# Designing a minibinder for Gar1

The target is the H/ACA RNA-protein complex protein Gar1 from Desulfurococcaceae.

Target sequence: MWIPLYKIGNRVNYRNGALILIKIGYFLHRVPSGKLLVKLSTTNIPRLGSKVLNSKGEVIGFVCDIIGPVRSPFAVVKPVGAEVQVNQYEEVFLRR

Starting binder sequence: MSSLEFLSEEMMKKMEEYLKEKYEEYGEVFSEKNGKIPSEEQVKKIEKFAKENFPELGKEQIEILIATAVLKIR

A model of the two together, with the target as the first chain:
Amino acid sequence: MWIPLYKIGNRVNYRNGALILIKIGYFLHRVPSGKLLVKLSTTNIPRLGSKVLNSKGEVIGFVCDIIGPVRSPFAVVKPVGAEVQVNQYEEVFLRR
Amino acid sequence: MSSLEFLSEEMMKKMEEYLKEKYEEYGEVFSEKNGKIPSEEQVKKIEKFAKENFPELGKEQIEILIATAVLKIR
């Protein structure tokens, strides 16, 4: 069961049982290495190694790099497997 | 939010060639992992190149183009 709990700044928090998801941005596309390029918000910048989840709370990958200028950051995400399904512009999250 | 179809092969190739020419010294561009953070002036020069060569692109599209090209040359 997914319901919005509250909004703080430009993020939206979702609840699924004991899981609280914090939006960090959205998926853009895969790059030739197979990694996922994610456009980050200017808040909630993830640390390297952070688990990245879809809106269902499923882990889709791990942050392996943060690139771009401070005002326009992107995350490079190593997917958990080549079969990971993520649609362009789908929101992505961290677990609280 | 616009489609990523604006990222043509020709556009990507031109951007990649520019970045390789300017930032080949260490094989790394704009990477927190390796502690390499471009100066604000480097960012402005790269964005200026992109804006001059692709004037139809908006600010966000240019930022996506550059980020994608950086990852392709690494």

All structures and binding outcomes described here are computational predictions, not measurements.

## 1. Ile64Leu

The first variant changes Ile64, in the binder's third helix. Its contacts are unknown because the starting design cannot be placed reliably on the target. When Ile64Leu is modeled, the complex is destabilized. The variant's position is just as uncertain, so no contact explains the result, and Ile64 stays.

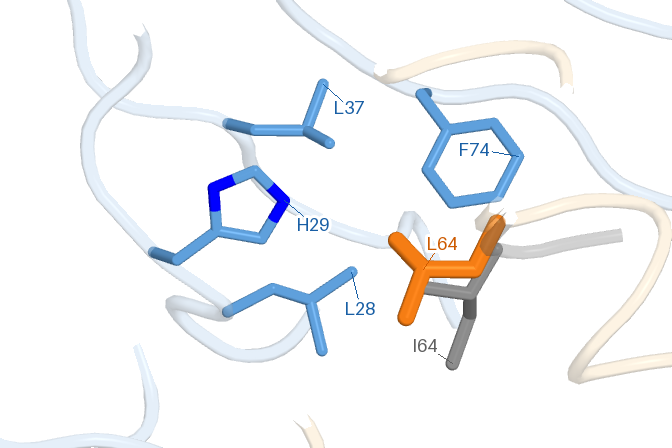
Ile64Leu near target Leu28, His29, Leu37 and Phe74, with the old side chain gray, the new one orange and target residues blue. Throughout, dashed lines are the polar contacts of just the one model drawn; the description keeps to bonds found in a majority of the models.

## 2. Glu32Arg

Here Glu32Arg is examined, at a binder loop position with no dependable contacts yet. Predicted binding is enhanced, and the change is carried forward. The binder now has a credible placement: the Arg32 backbone hydrogen-bonds to target Asp65 and to the backbone of target Ile66, against which the residue also packs. Replacing a negative charge with a positive one probably eases the approach to that aspartate.

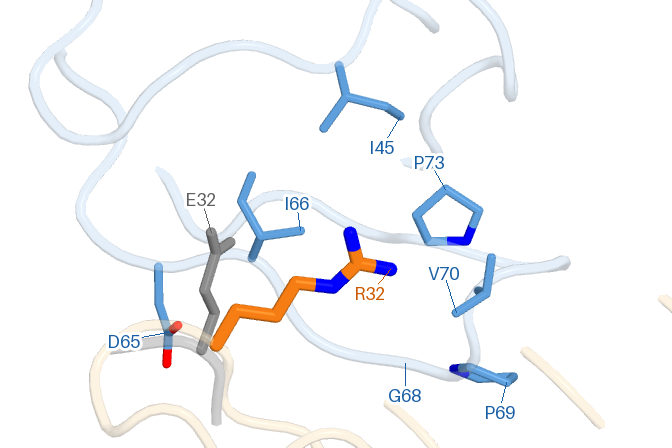
Glu32Arg with target Asp65, Ile66, Gly68 and Pro69.

## 3. Pro38Leu

Binder Pro38, in a loop, only grazes target Gly68 and Pro69. As a variant of the best design so far, Pro38Leu is predicted to be a much weaker binder. It no longer docks convincingly and is discarded. Proline restricts the backbone, so it may matter more for shaping the loop than for touching the target.

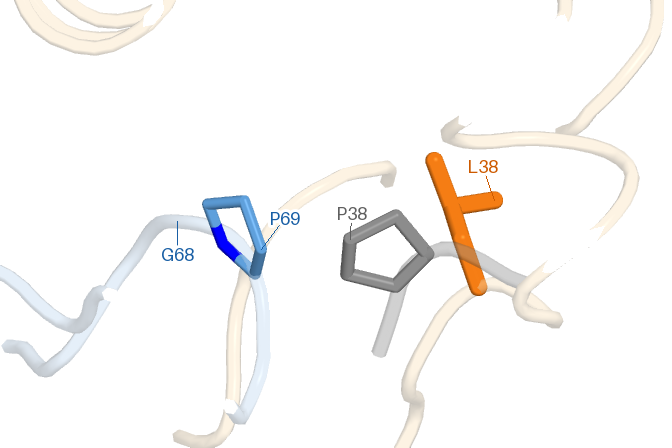
Pro38Leu beside target Gly68 and Pro69.

## 4. Phe30Tyr and Gly58Ser

Both changes fall in binder loops. Phe30 lies against target Gly68 and shares a backbone hydrogen bond with it, while Gly58 has no lasting target contact. When the pair is modeled, the complex is stabilized, and both are kept.

Tyr30 preserves those interactions and also reaches target Pro69, while Ser58 stays clear. Binder Arg32 and Ile37 gain packing on target Ile67 and Val70, respectively. Aromatic rings stack well on proline, which may explain the gain, but neither change is tested alone.

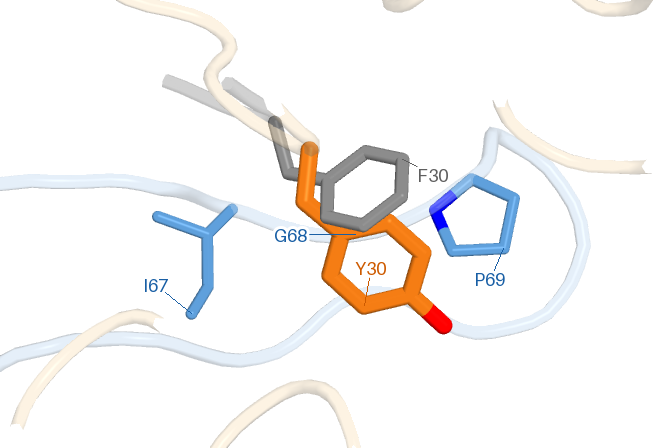
Phe30Tyr with target Ile67, Gly68 and Pro69.

## 5. Ala67Ile

Next comes Ala67Ile, in the binder's third helix, where alanine rests on target Phe74. Predicted binding is greatly diminished, so alanine stays. The isoleucine touches target Leu37 and Ile67 as well as Phe74, but binder Leu4 loses target Leu28 and Gln88, and binder Arg32 loses target Ile67. The added bulk probably shifts the binder, at a cost that new contacts with target Asp65 do not repay.

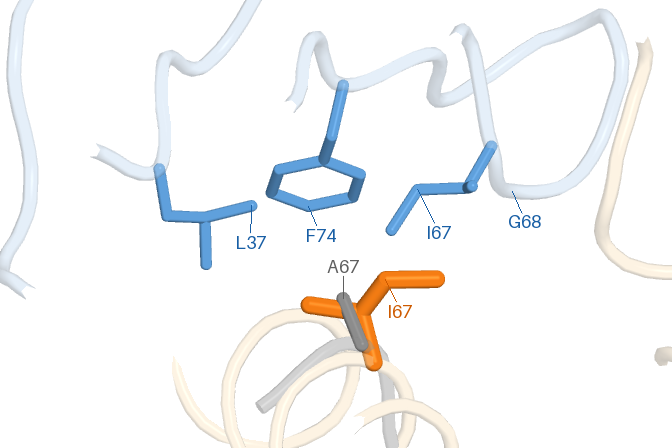
Ala67Ile among target Leu37, Ile67, Gly68 and Phe74.

## 6. Glu47Asp and Ala67Asp

Glu47, in the binder's second helix, brushes target Pro69, and binder Ala67 sits on target Phe74. The variant with aspartate at both positions is predicted to bind far more weakly and is dropped. It has no reliable placement. Burying a carboxylate against a hydrophobic surface is costly, making position 67 the likelier cause, though Glu47Asp may contribute.

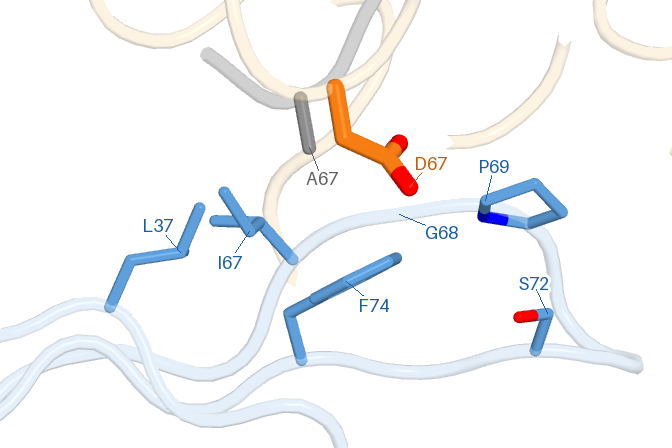
Ala67Asp near target Leu37, Ile67 and Phe74.

## 7. Lys72Arg

Lys72, in the binder's third helix, packs against target Pro32. When Lys72Arg is modeled, the complex becomes more stable, and the change is retained. Arginine keeps that contact, and binder Leu4 gains one with target Tyr89. The flat guanidinium group may sit better on the proline ring, although the contacts do not establish this.

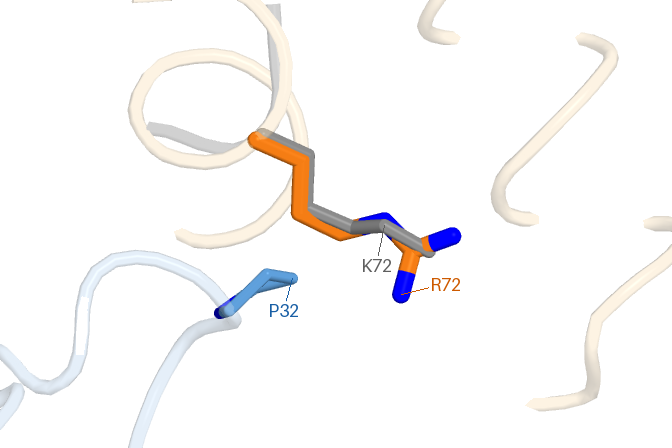
Lys72Arg beside target Pro32.

## 8. Lys33Leu

Here the change is Lys33Leu, at a binder loop residue lying against target Asp65. Predicted binding is diminished, so lysine remains. Leucine still touches Asp65 and adds target Leu48, but it removes a positive charge from beside an acidic group, which plausibly outweighs the extra hydrophobic contact.

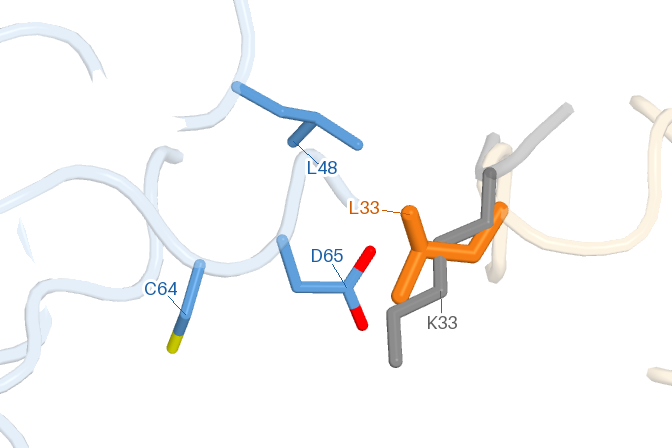
Lys33Leu with target Leu48, Cys64 and Asp65.

## 9. Tyr23Lys

Tyr23, in the binder's first helix, makes no persistent contact with the target. Compared with the best design so far, Tyr23Lys is predicted to be a stronger binder, and it is adopted. Lysine makes no such contact either, so the interface does not explain the gain. An effect on the binder's own fold or charge is possible.

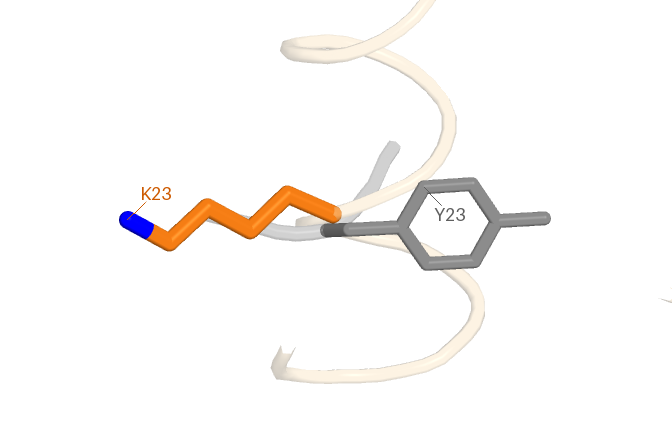
Tyr23Lys, with no target residue close enough to draw.

## 10. Tyr30Val and Arg32Val

Binder Tyr30 covers target Gly68 and Pro69. Binder Arg32 now hydrogen-bonds to the backbone of both, and packs on target Ile66 and Ile67. With valine at both loop positions, the modeled complex is greatly destabilized, and the pair is rejected.

Val30 scarcely reaches target Gly68 and loses its backbone bond there. Val32 still packs and bonds to the target Ile66 backbone, but the bonds to Gly68 and Pro69 are gone. Valine seems too short to hold this stretch of the target, though the two effects cannot be separated.

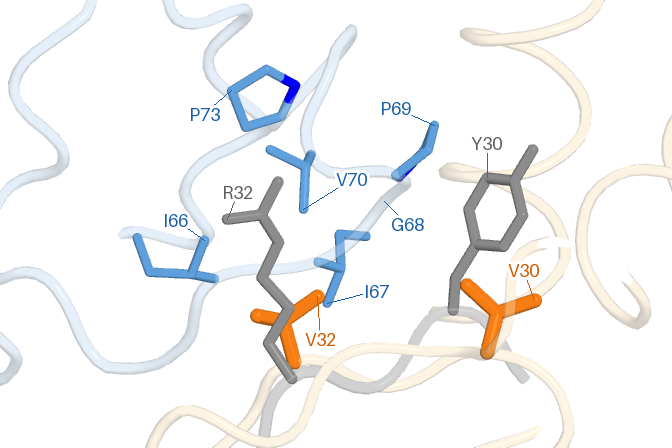
Arg32Val and Tyr30Val along target Ile66, Ile67, Gly68 and Pro69.

## 11. Ile64Leu

Ile64Leu is examined again, now with binder Ile64 resting on target Leu28. Predicted binding falls sharply, and isoleucine is retained. Leucine touches target Leu28 and His29, while binder Leu4 loses target Tyr89. The two side chains are the same size, so their different branching probably alters how the helix and the nearby N-terminus sit.

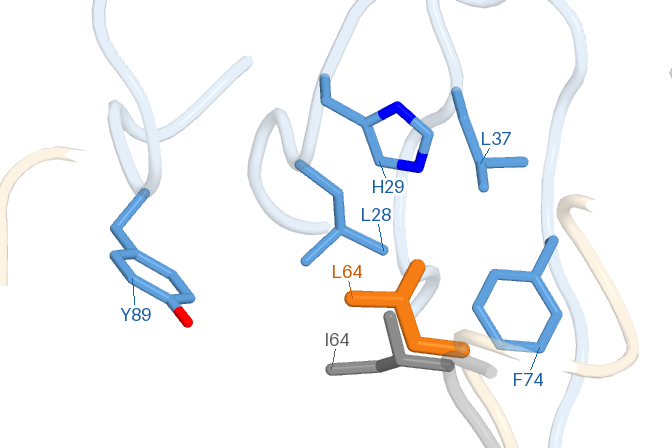
Ile64Leu with target Leu28, His29, Phe74 and Tyr89.

## 12. Leu4Val and Ala67Tyr

Near the binder's N-terminus, Leu4 packs on target Leu28, His29, Gln88 and Tyr89, and its backbone hydrogen-bonds to Gln88. Binder Ala67 meets target Phe74. The variant combining Leu4Val and Ala67Tyr is predicted to be a far weaker binder and is set aside.

Val4 keeps only target His29. Tyr67 spreads onto target Ile67, Gly68 and Pro69, while binder Tyr30 loses its hold on the latter two, apparently crowded out. Either change could account for the decline.

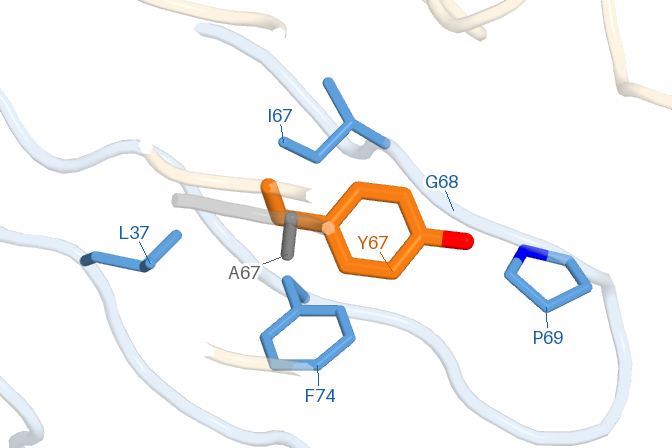
Ala67Tyr among target Ile67, Gly68, Pro69 and Phe74.

## 13. Tyr30His and Glu47Gln

Binder Tyr30 lies over target Gly68 and Pro69, whereas binder Glu47 now has no consistent target contact. When Tyr30His and Glu47Gln are modeled together, the complex is much less stable, and neither is kept. His30 retains the backbone bond to target Gly68 but loses the packing, and Gln47 just skims target Pro69. The smaller, more polar ring probably covers this surface poorly, although its effect is not isolated.

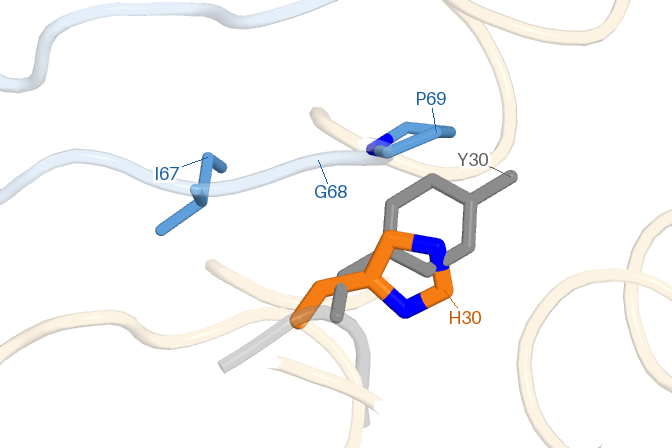
Tyr30His beside target Ile67, Gly68 and Pro69.

## 14. Pro38Arg

This variant carries Pro38Arg, where the binder's proline now packs on target Gly68. Predicted binding is diminished, so proline stays. Arginine finds no stable partner, binder Ile37 slides from target Val70 to Gly68 and Pro69, and binder Val43 loses target Pro69. As with leucine here, the likely cause is a loop less firmly held in shape.

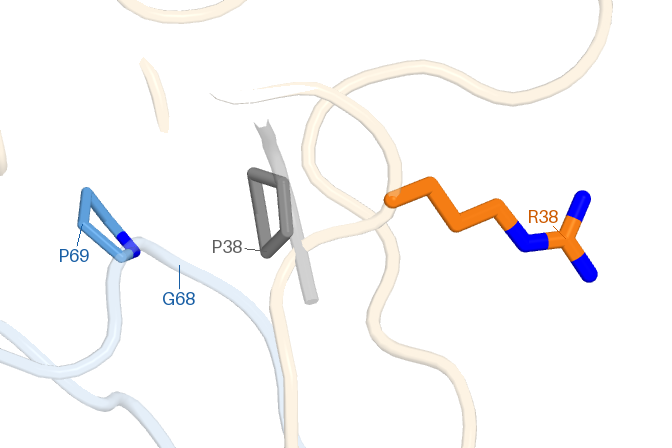
Pro38Arg near target Gly68 and Pro69.

## 15. Phe49Trp

Phe49, in the binder's second helix, has no regular contact with the target. Phe49Trp is predicted to bind about as well as the best design so far and is not carried forward. Tryptophan also stays off the interface, which probably explains why the larger ring matters so little.

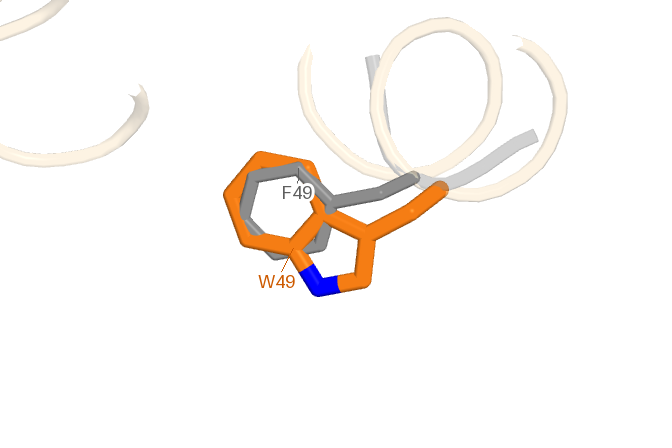
Phe49Trp, with no target residue near enough to show.

## 16. Met11Pro and Glu63Val

Met11, in the binder's first helix, makes no sustained target contact. Glu63, in its third, forms a salt bridge with target Lys39 and both touches and hydrogen-bonds to target Ser72. When Met11Pro and Glu63Val are modeled, the complex is stabilized, and both are kept.

Pro11 stays off the target. Val63 gives up the polar interactions and packs on target Phe74, as binder Ile64 now does too. Binder Leu7 gains target His29 and binder Arg32 gains target Pro73, though binder Leu71 loses target Leu37. Covering Phe74 may be worth more than an exposed salt bridge, but Pro11 could also contribute.

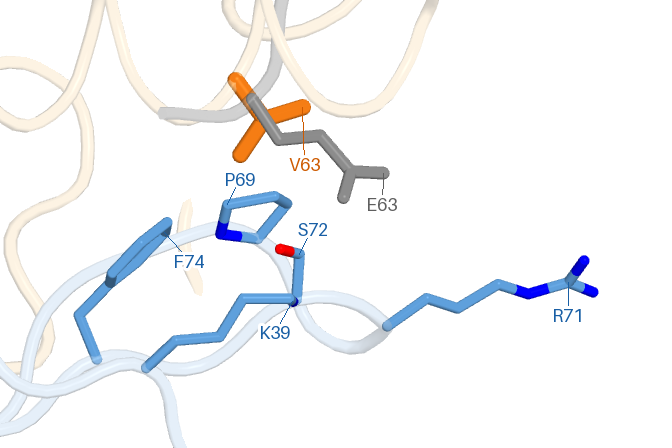
Glu63Val with target Lys39, Ser72 and Phe74.

## 17. Glu60Gln and Arg74Lys

Here Glu60Gln and Arg74Lys are examined. Glu60, in the binder's third helix, hydrogen-bonds to target Tyr26 and lies against target Lys39. The binder's C-terminal Arg74 forms a salt bridge with target Asp65. Predicted binding drops steeply, and both changes are discarded.

Gln60 loses the hydrogen bond and only grazes target Lys39 and Ser72, while Lys74 keeps the salt bridge. This suggests that the negative charge at position 60 matters, without clearing Arg74Lys.

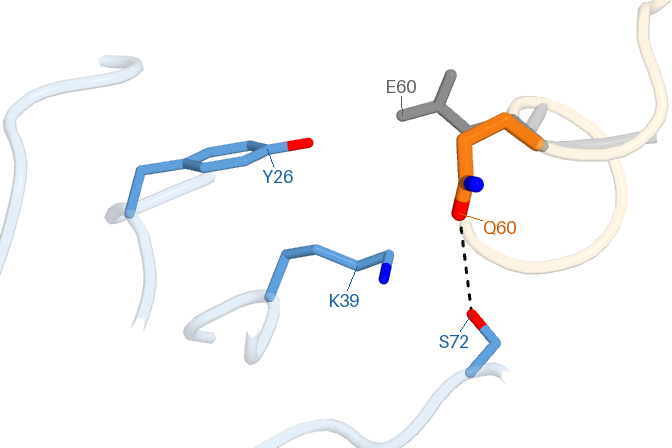
Glu60Gln with target Tyr26, Lys39 and Ser72.

## 18. Arg72Val and Arg74Lys

Binder Arg72 rests on target Pro32, and binder Arg74 pairs with target Asp65. With Arg72Val and Arg74Lys, the variant is predicted to be a much weaker binder and is rejected.

Val72 touches target Val31 instead of Pro32, and Lys74 again keeps its salt bridge. Binder Arg32 loses its bond to target Pro69 and its packing on target Pro73, and binder Glu60 loses target Tyr26. The binder appears to shift, but either change could be responsible.

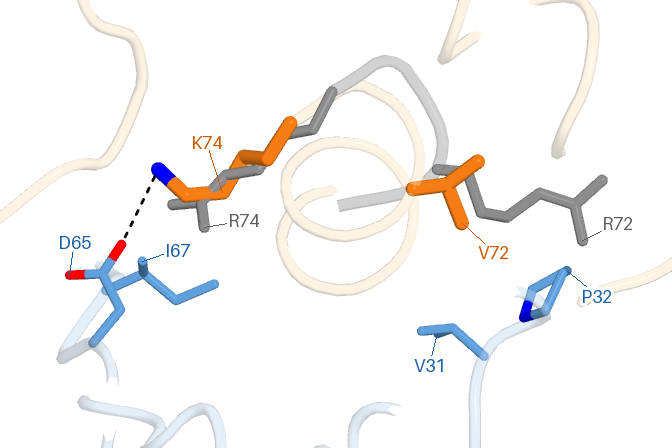
Arg74Lys and Arg72Val with target Val31, Pro32, Asp65 and Ile67.

## The final design and what Gar1 wants

The best design overall is variant 16, which carries Met11Pro, Tyr23Lys, Phe30Tyr, Glu32Arg, Gly58Ser, Glu63Val and Lys72Arg. It is predicted to bind far better than the start, with a confidently modeled interface.

Final binder sequence: MSSLEFLSEEPMKKMEEYLKEKKEEYGEVYSRKNGKIPSEEQVKKIEKFAKENFPELSKEQIVILIATAVLRIR

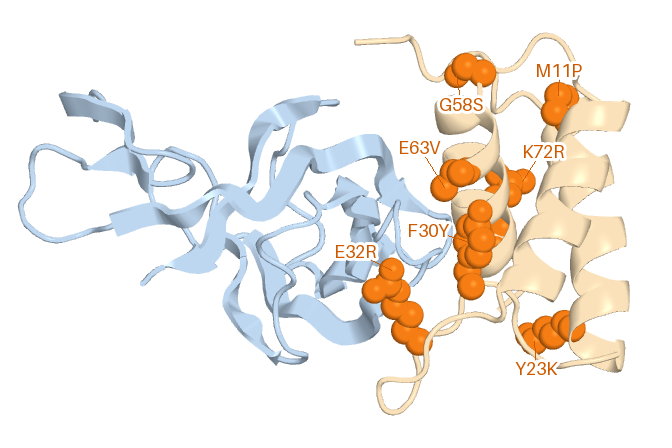
The final complex, with the target pale blue, the binder pale orange and side chains that differ from the start as orange spheres.

The predictions favor a binder loop that grips the target from Ile66 to Pro69, using a large aromatic ring at position 30, arginine at 32 and proline at 38 to hold its likely shape.

They also favor a closely fitted hydrophobic face on the binder's third helix. Val63, Ile64 and a small Ala67 cover target Phe74, while binder Leu71 meets target Val31, Ile67 and Val76. Binder Leu4 adds packing around target Leu28, His29 and Tyr89.

Around this core, the favored binder has positive residues at 33 and 74 near target Asp65, Glu60 beside target Tyr26 and Lys39, Thr68 hydrogen-bonded to target His29, and Arg72 on target Pro32. Support for several of these comes only from paired changes or the modeled contacts.

The predictions argue against bulk or charge at binder position 67, leucine at 64 and replacing Pro38, and less firmly against shrinking 4, 30, 32 or 72. On this target, a side chain that touches more residues often lowers predicted binding when contacts elsewhere are lost.